Side-chain replacements in a three-helix minibinder against a bacterial cytoplasmic protein

A binding site that mixes greasy helix faces with charged residues poses a chemical problem: the binder must cover the nonpolar surface without stranding the charges around it. The target here is a cytoplasmic protein from bacteria, and its site has this mixed character. Leucine, isoleucine and valine side chains lie among glutamates and arginines, and loops at the edges add further charge. The binder is a minibinder of 63 residues.

Target sequence: MKKIVFLLEEPSMKVLLDNLLPRLLSSLEIDTSEVSFKTIPHEGKQDLEKSIPRKLRAWREPGVRFIIVRDQDGADCIRLKKRLYQLCVDAGRDDSVVRIACNELESWFLGDLGAVAAAYNKPEIARLKNKAKFREPDNLSNAAQELKRLIPRYQKLKGARLIAPYIDYRRNHSNSFLILVEGIVRAIGSWR

Starting design: SEEEENKAFLLRLAKQLLKSHAKRADKAGRKEGRKYLRKLQRAMKNGGDYKKAFKKLRKFASQ

Here is the predicted structure of the unmutated complex.
């Protein structure tokens, strides 16, 4: 059995992925009988980065591959990805995948304003999906603040629980979301 | 429609998969990747089995 372990910067990412992964694999024509997932949330980037070498070195199960998911948080995406990948290589796992939410997880929610609208019963929000800034939500420097402006009562973990069931991965405007999906597919398909 | 959204998503994903593969491939591999993309696009246009074409592309690009 192939096993993919996600090391996630925060619990909201776990809530999203736990909902999304079964639906995504079914839609991509991937036989999931041979693949299992484990999602491990962390308490921020510092906790995640300490955990990467620790978990990657200590994991004894054969046939495991790691996917690291972290917010960009204003960093240089290329340099951040390379640095995190180097942590994986140094821990003996050069087949690890690193993926960055640009600029932060909320860009993925804003990439699907229909899901946001449904989650909060505010259909007027879905009409904003064609506005220039929401066509490329990864360019927003403060996606969480933008989402809070649309939904003043938005809270990160509760928001993920409300929005995730409505996320349609097929219509998401976030390129970093598409790149996450590519990374998952590649990790599953490139198994030696 | 739901089917058209799925086609558009699979095409976007296929292009991203091949872009990532091209970084690892030689010239012949990149040319072969373009053949898989054309087969996928034809299946989408002509009412063919685009899901099967995508699955083949996905397996190729994962090498």
């Amino acid at each position: 059995m192939k096993k993919i372990v996600f090391l996630l910067e925060e619990p909201s990412m776990k809530v999203l992925l736990d909902n999304l992964l079964p639906r995504l694999l079914s839609s991509l024509e991937i036989d999931t009988s041979e693949v299992s997932f484990k999602t491990i949330p962390h308490e921020g980037k510092q906790d995640l980065e300490k955990s990467i070498p620790r978990k990657l070195r200590a994991w004894r199960e054969p046939g495991v591959r790691f996917i690291i998911v972290r917010d960009q948080d204003g960093a240089d995406c290329i340099r951040l990805k390379k640095r995190l990948y180097q942590l994986c290589v140094d821990a003996g796992r050069d087949d690890s995948v690193v993926r960055i939410a640009c600029n932060e997880l909320e860009s993925w929610f804003l990439g699907d304003l229909g899901a946001v609208a449904a989650a909060y019963n505010k259909p007027e929000i879905a009409r904003l999906k064609n506005k220039a800034k929401f066509r490329e939500p990864d360019n927003l420097s403060n996606a969480a603040q933008e989402l809070k402006r649309l939904i003043p009562r938005y809270q990160k973990l509760k928001g993920a629980r409300l929005i995730a069931p409505y996320i349609d991965y097929r219509r998401n405007h976030s390129n970093s979301f598409l790149i996450l999906v590519e990374g998952i597919v590649r990790a599953i398909g490139s198994w030696r | 429609s739901e089917e058209e959204e799925n086609k558009a998503f699979l095409l976007r994903l296929a292009k991203q998969l091949l872009k990532s593969h091209a970084k690892r491939a030689d010239k012949a591999g990149r040319k072969e990747g373009r053949k898989y993309l054309r087969k996928l696009q034809r299946a989408m246009k002509n009412g063919g089995d685009y899901k099967k074409a995508f699955k083949k592309l996905r397996k190729f690009a994962s090498q």

Every structure and every outcome described here is computed; each expresses a prediction model's view of the interface, and none is a laboratory result.

The binder meets the target through helix 1 and helix 3. In helix 1, Phe9 lies against the target's Tyr169 and Arg170, Leu13 against Leu178, Val181 and Glu182, and Leu17 against Glu182 and Val185. In helix 3, Lys51 pairs with the target's Glu29, Phe54 covers Leu28, and Arg58 rests on Val185. Each trial below is compared with the baseline, the best design so far.

The first trial makes the replacement Gln16→His in the middle of helix 1, where Gln16 lies against the target's Ile179 and Glu182. The Gln16→His variant is predicted to bind the target worse, and the baseline stands. The model finds no reliable placement for His16, so the contacts do not explain the loss; histidine's shorter, ring-shaped side chain may simply fill this spot less well.

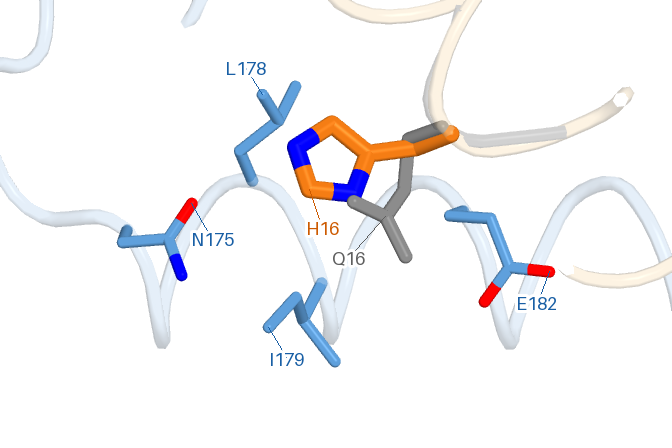
Gln16→His in close-up, with the old side chain in gray, the new one in orange and the target's Asn175, Leu178, Ile179 and Glu182 in blue. Here and below, any dashes link polar atoms that lie close in one sampled model; the text counts only contacts that most of the models share.

The second trial is Leu13→Glu. Leu13 sits one helical turn before Leu17 and touches the target's Leu178, Val181 and Glu182. Binding with Leu13→Glu is predicted to worsen by a large margin, and Leu13 is retained. Glu13 has no dependable pose. The likely reason is charge: a carboxylate replaces a nonpolar side chain beside two nonpolar residues and the target's own glutamate.

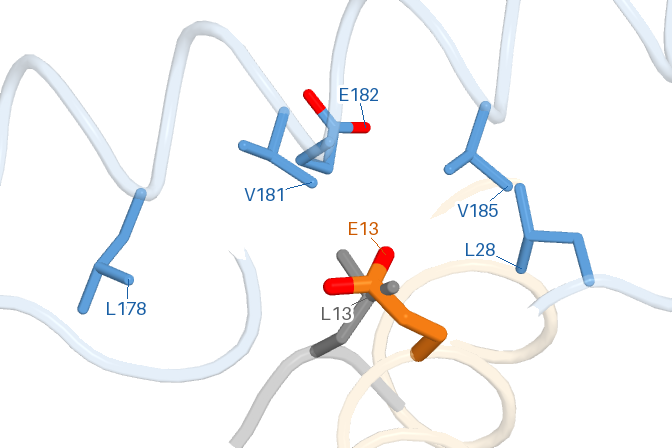
Leu13→Glu, shown with the target's Leu28, Leu178, Val181, Glu182 and Val185.

The third trial is Glu5→Leu, near the start of helix 1, where Glu5 lies close to the target's Asp168, a residue of like charge. Relative to the baseline, Glu5→Leu is predicted to favor complex formation, and it is carried forward. Leu5 now rests against Arg170. Asn6 gains a hydrogen bond to Arg170, and Lys55 takes over the packing on Glu29 from Lys51 and adds a salt bridge of its own. Removing the repulsion between two acids probably contributes.

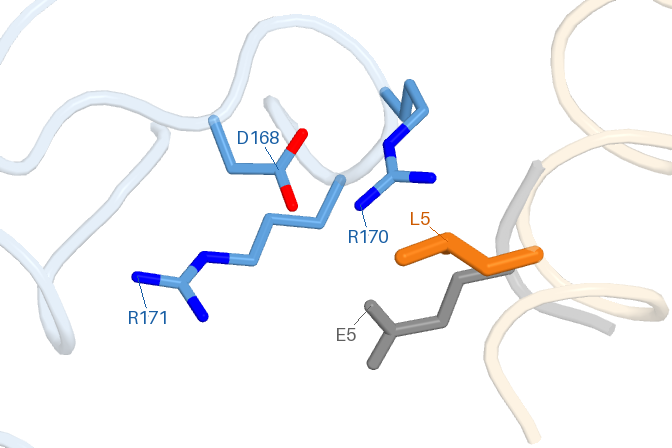
Glu5→Leu, shown with the target's Asp168, Arg170 and Arg171.

The fourth trial pairs Gln16→Lys with Ser62→Ile. Gln16 touches the target's Ile179 and Glu182; Ser62, near the end of helix 3, touches Gly189 and Ser190. The pair is predicted to bind the target worse and is not kept. Lys16 in fact adds contacts, with a hydrogen bond to Asn175 and packing on Leu178, while Ile62 keeps only Gly189 and Arg58 loses Ile30. The two effects cannot be separated, and the contacts at position 16 give no reason for the loss.

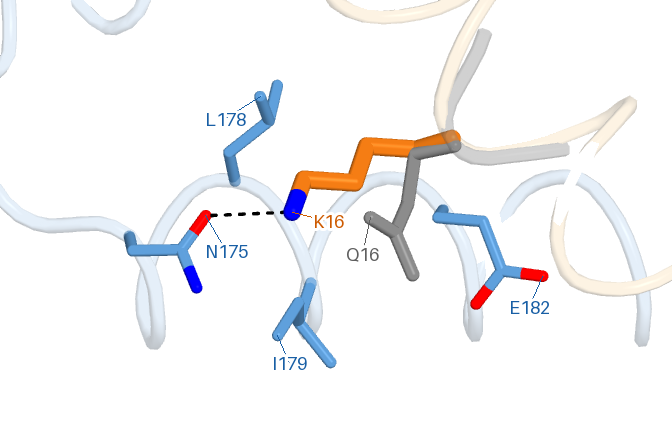
Gln16→Lys, shown with the target's Asn175, Leu178, Ile179 and Glu182.

The fifth trial combines Leu13→Gln with Arg58→Lys. Leu13 covers the target's Leu178, Val181 and Glu182, and Arg58 lies against Ile30 and Val185. Binding with this pair is predicted to worsen greatly, so the baseline is unchanged. Neither new side chain is placed with any certainty. A polar amide among nonpolar neighbors is a plausible cause, in line with Leu13→Glu, but the share due to Lys58 is unknown.

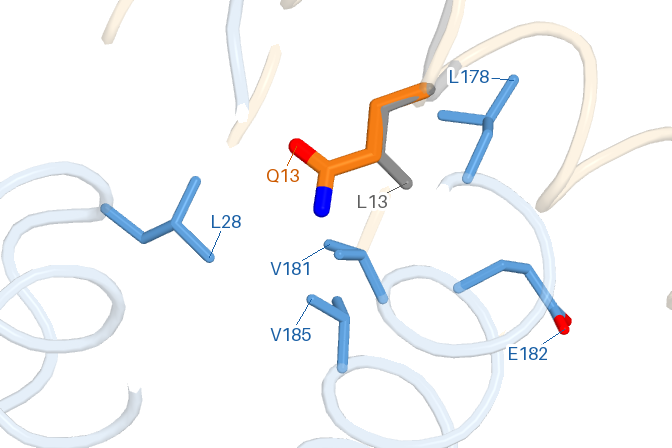
Leu13→Gln laid onto the earlier design's pose, with the target's Leu28, Leu178, Val181, Glu182 and Val185.

The sixth trial is Phe54→Leu in helix 3, where Phe54 covers the target's Leu28. Relative to the baseline, Phe54→Leu is predicted to disfavor complex formation, and Phe54 stays. Leu54 keeps no lasting contact with the target, and the neighboring Lys55 loses both its packing and its salt bridge with Glu29. Leucine is smaller than phenylalanine and probably falls short of Leu28.

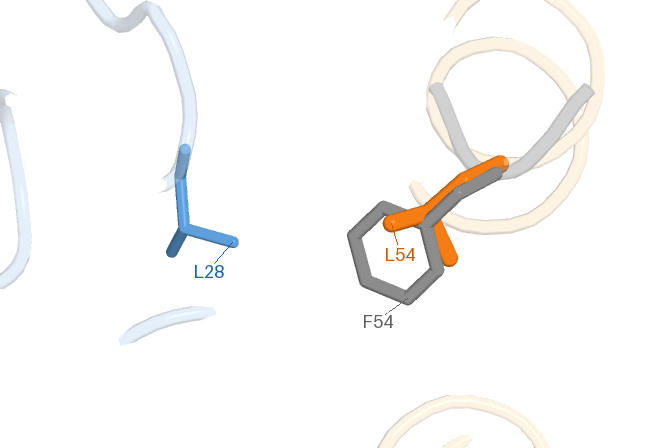
Phe54→Leu, shown with the target's Leu28.

The seventh trial makes three replacements in helix 1: Arg12→Val, Leu13→Asn and Arg24→His. Arg12 touches the target's Leu178, Leu13 covers Leu178, Val181 and Glu182, and Arg24 lies near Arg186, a like charge. The triple variant is predicted to bind far worse and is set aside. None of the three new residues has a trustworthy pose. The loss of nonpolar cover at position 13 is a reasonable suspect, though the trial does not isolate it.

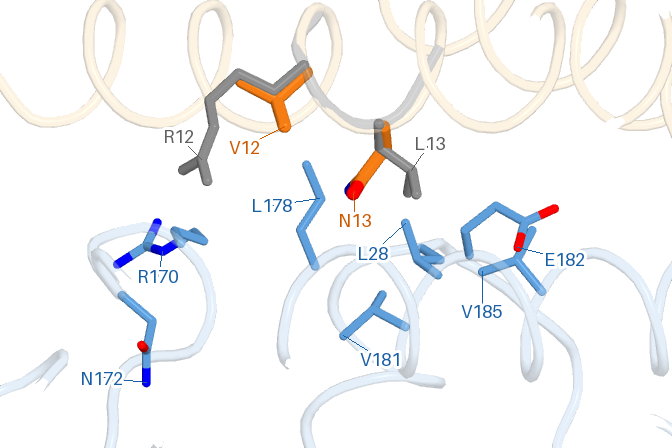
Leu13→Asn and Arg12→Val laid onto the earlier design's pose, with the target's Leu28, Arg170, Asn172, Leu178, Val181, Glu182 and Val185.

The eighth trial is Leu17→Glu. Leu17 lies against the target's Glu182 and Val185. Binding with Leu17→Glu is predicted to worsen severely, and the leucine remains. The model cannot settle where Glu17 goes. As this is a single replacement, the loss belongs to it, and the probable cause is a negative charge brought up to the target's Glu182 in place of a nonpolar contact.

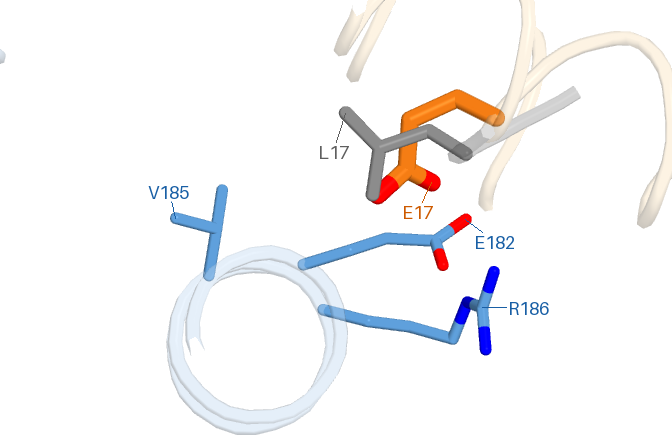
Leu17→Glu, shown with the target's Glu182, Val185 and Arg186.

The ninth trial joins Arg12→Asn, Gln16→Asn and Lys55→Leu. Arg12 touches the target's Leu178, Gln16 touches Ile179 and Glu182, and Lys55 both packs on Glu29 and forms a salt bridge with it. Relative to the baseline, the combination is predicted to disfavor complex formation strongly, and none of it is kept. All three new side chains lack a clear placement. Leucine cannot replace the charge pairing of Lys55, and asparagine is shorter than either residue it replaces, but the contributions remain mixed.

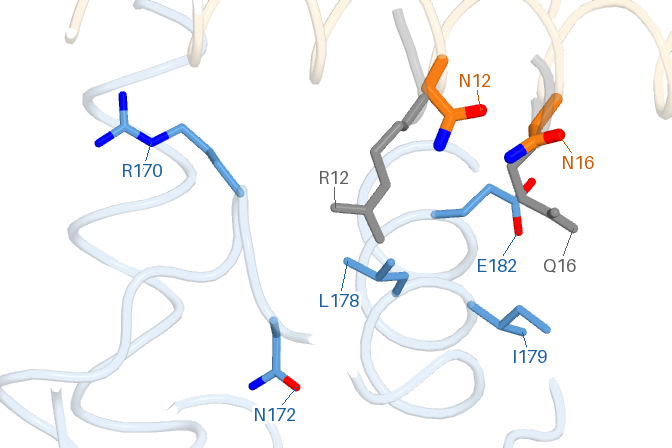
Gln16→Asn and Arg12→Asn, shown with the target's Arg170, Asn172, Leu178, Ile179 and Glu182.

The tenth trial pairs Asn6→Asp with Arg12→Pro. Asn6 hydrogen-bonds to the target's Arg170 and packs on it; Arg12 lies against Leu178. The pair is predicted to bind the target worse, and the baseline holds. Asp6 does form a salt bridge with Arg170, while Pro12 keeps only a marginal contact with Leu178. Proline fits poorly inside a helix, which may outweigh the new charge pair.

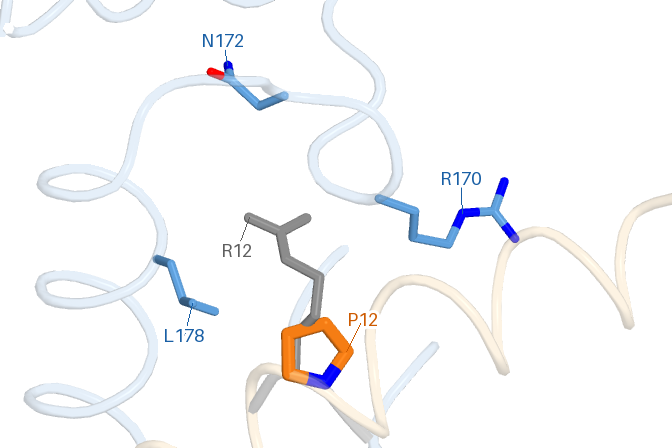
Arg12→Pro, shown with the target's Arg170, Asn172 and Leu178.

The eleventh trial changes three nonpolar residues of helix 1: Leu5→Ala, Phe9→Ala and Leu13→Tyr. Leu5 rests on the target's Arg170, Phe9 on Tyr169 and Arg170, and Leu13 on Leu178, Val181 and Glu182. Binding with this set is predicted to worsen by a wide margin, and all three original residues stay. No new side chain is confidently positioned. Two alanines remove much nonpolar bulk, a likely though unisolated cause.

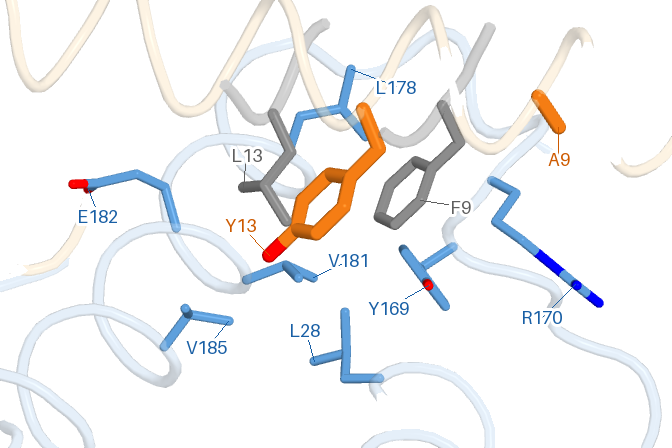
Leu13→Tyr and Phe9→Ala, shown with the target's Leu28, Tyr169, Arg170, Leu178, Val181, Glu182 and Val185.

The twelfth trial combines Asn6→His, Arg24→Lys and Arg58→Trp. Asn6 contacts the target's Arg170, Arg24 sits near the like-charged Arg186, and Arg58 lies against Ile30 and Val185. Relative to the baseline, the trio is predicted to favor complex formation, and all three replacements are carried forward. His6 turns to Ser27, with packing and a hydrogen bond, and Lys24 makes no lasting contact. Trp58 touches Ile30, Val185, Ile188 and Gly189 and hydrogen-bonds to the backbone of Val185. The broad aromatic surface of tryptophan plausibly helps, but no single replacement can claim the gain.

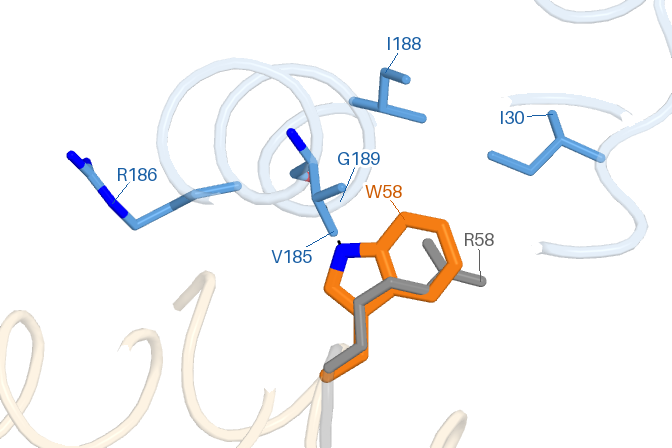
Arg58→Trp, shown with the target's Ile30, Val185, Arg186, Ile188 and Gly189.

The thirteenth trial pairs Leu10→Val with Lys51→Ile. Leu10 only grazes the target's Leu28, and Lys51 forms a salt bridge with Glu29. The pair is predicted to bind the target better, and both replacements enter the baseline. Val10 still only grazes Leu28, while Ile51 packs on Glu29 without a charge pair. Elsewhere, Leu5 reaches Arg171, His6 reaches Arg170 and Phe9 reaches Leu24, although Arg12 loses its hydrogen bond to the backbone of Asn172 and Lys55 its salt bridge. The added packing may outweigh those losses.

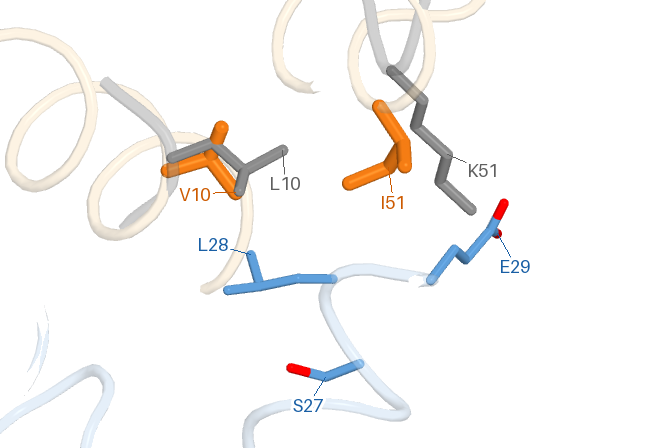
Lys51→Ile and Leu10→Val, shown with the target's Ser27, Leu28 and Glu29.

The fourteenth trial joins Phe9→Tyr and Gln16→Met. Phe9 covers the target's Leu24, Tyr169 and Arg170; Gln16 covers Leu178, Ile179 and Glu182. Binding with the pair is predicted to worsen sharply, and neither replacement is kept. Met16 retains all of its predecessor's contacts, but Tyr9 loses Leu24, and Leu13 loses Leu178 and Val181. Tyrosine's added hydroxyl may suit the nonpolar Leu24 poorly, though the pairing leaves this open.

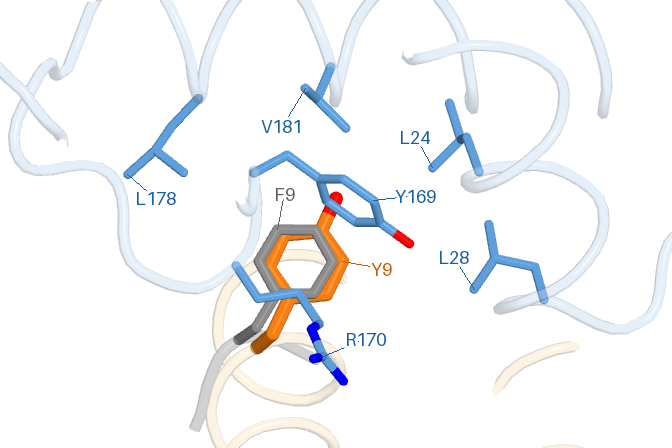
Phe9→Tyr, shown with the target's Leu24, Leu28, Tyr169, Arg170, Leu178 and Val181.

The fifteenth trial combines His6→Tyr, Ser20→Ala and Trp58→Phe. His6 packs on the target's Ser27 and Arg170 and hydrogen-bonds to the backbone of Ser27; Ser20 hydrogen-bonds to Glu182; Trp58 packs on Ile30, Val185, Ile188 and Gly189 and bonds to the backbone of Val185. Relative to the baseline, the trio is predicted to disfavor complex formation strongly, so it is dropped. Tyr6 keeps the contacts of His6. Ala20 loses the hydrogen bond, as it has no polar group to offer, and the smaller Phe58 keeps only Val185 and Gly189. Either change could matter.

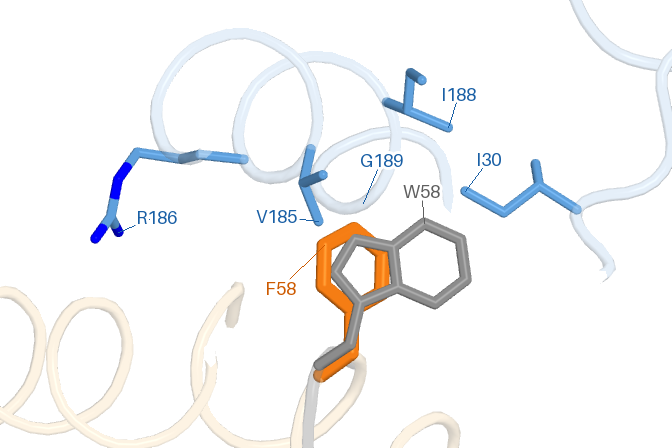
Trp58→Phe, shown with the target's Ile30, Val185, Arg186, Ile188 and Gly189.

The sixteenth trial pairs Lys55→Gln with Ser62→Arg, both in helix 3. Lys55 packs on the target's Glu29 and hydrogen-bonds to its backbone; Ser62 touches Arg186 and Gly189. The pair is predicted to bind the target far worse, and the baseline stays. Gln55 shifts its hydrogen bond to the backbone of Leu28, and Arg62 keeps only Gly189. An added positive charge near Arg186 is an unfavorable change that may contribute, as may the charge lost opposite Glu29.

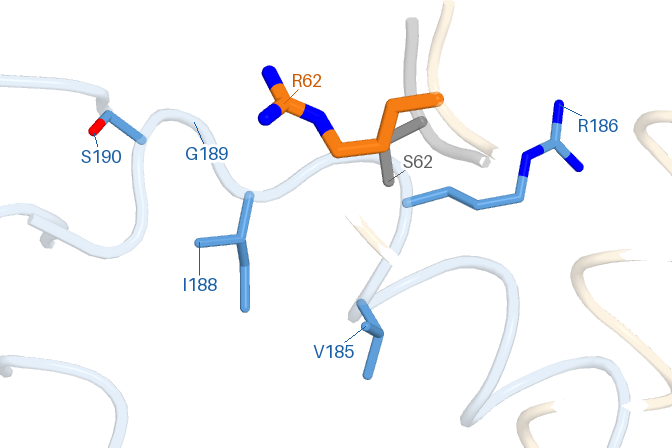
Ser62→Arg, shown with the target's Val185, Arg186, Ile188, Gly189 and Ser190.

The seventeenth trial joins His6→Gln, Val10→Leu and Trp58→Arg. His6 contacts the target's Ser27 and Arg170, Val10 grazes Leu28, and Trp58 holds its broad patch around Val185. Binding with this trio is predicted to worsen heavily, and the baseline is kept. Gln6 hydrogen-bonds to Ser27 and Arg170, and Leu10 still only grazes Leu28. Arg58 retains Val185 alone, so the lost aromatic surface is a likely factor, though not an isolated one.

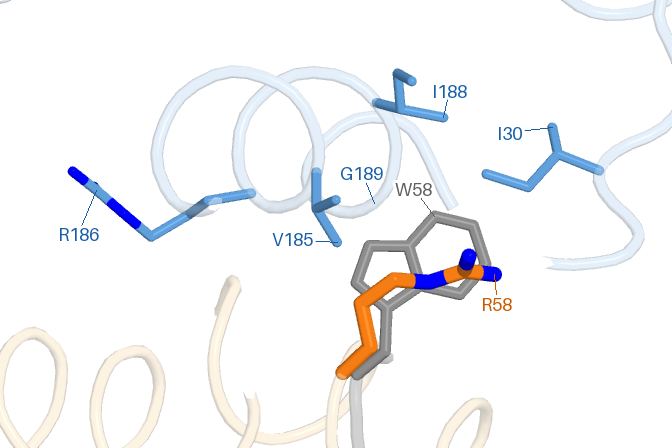
Trp58→Arg, shown with the target's Ile30, Val185, Arg186, Ile188 and Gly189.

The eighteenth trial combines Leu5→Lys and Gln16→Tyr. Leu5 packs on the target's Arg170 and Arg171, and Gln16 on Leu178, Ile179 and Glu182. Relative to the baseline, the pair is predicted to disfavor complex formation, and it is not adopted. Lys5 sits near Arg171, a like charge. Tyr16 hydrogen-bonds to Arg99 and Arg186 but gives up Leu178 and Ile179, and Leu13 loses Leu178 and Val181. The new polar contacts apparently do not repay the lost nonpolar ones.

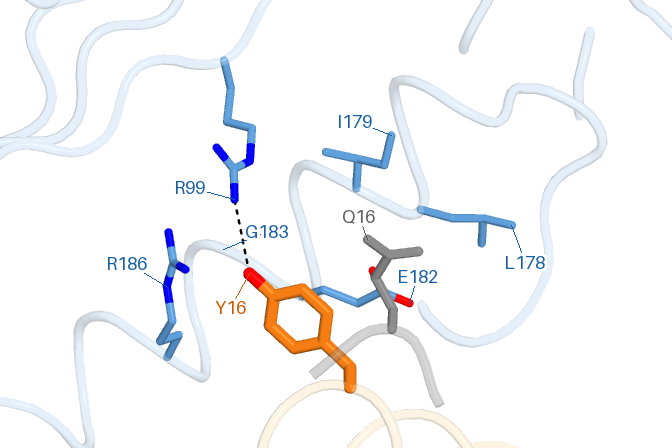
Gln16→Tyr, shown with the target's Arg99, Leu178, Ile179, Glu182, Gly183 and Arg186.

The best design overall is therefore the baseline set in the thirteenth trial. It carries Glu5→Leu, Asn6→His, Leu10→Val, Arg24→Lys, Lys51→Ile and Arg58→Trp, and it is predicted to bind far better than the starting design.

Final design: SEEELHKAFVLRLAKQLLKSHAKKADKAGRKEGRKYLRKLQRAMKNGGDYIKAFKKLWKFASQ

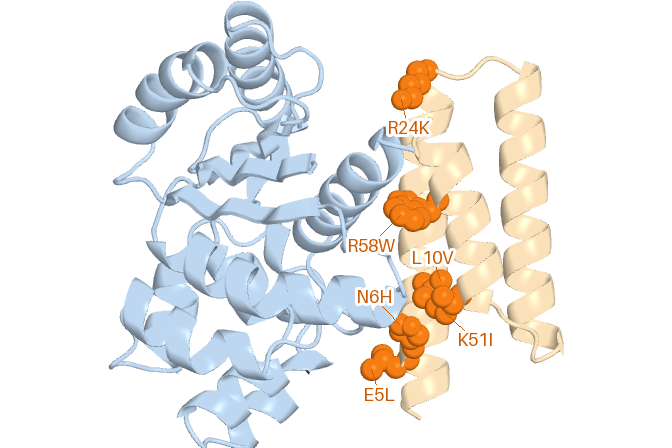
The whole final complex, with the target in pale blue, the binder in pale orange and the side chains that differ from the start as orange spheres.

Taken together, the predictions favor a binder that covers the target's nonpolar helix faces with nonpolar side chains. Leu13 and Leu17 carry the center of helix 1. Glutamate alone is strongly disfavored at either position, and glutamine, asparagine and tyrosine at position 13 all appear in variants that lose badly. Phe9 is best left alone, since neither alanine nor tyrosine appears there in a successful variant. Position 5 favors leucine over an acid near Asp168; lysine and alanine fare poorly there, but only in combinations.

In helix 3, the predictions favor phenylalanine at position 54 to cover Leu28, and a large aromatic at position 58, where tryptophan belongs to a successful trio and lysine, phenylalanine and arginine to failed sets. Isoleucine at position 51 is supported only together with Val10. Lys55, facing Glu29, is worth keeping, with the caution that its replacements were never tested alone.

Gln16 tolerates none of the residues tried, whether smaller, charged, nonpolar or aromatic, although only histidine was tested by itself. Contacts are an imperfect guide here, as Lys16 and Met16 keep or extend theirs in variants that still lose. What to avoid is clearer: acids facing Glu182 or Asp168, polar groups in place of Leu13, and proline within helix 1, the last with the doubt that it was tried only beside another replacement.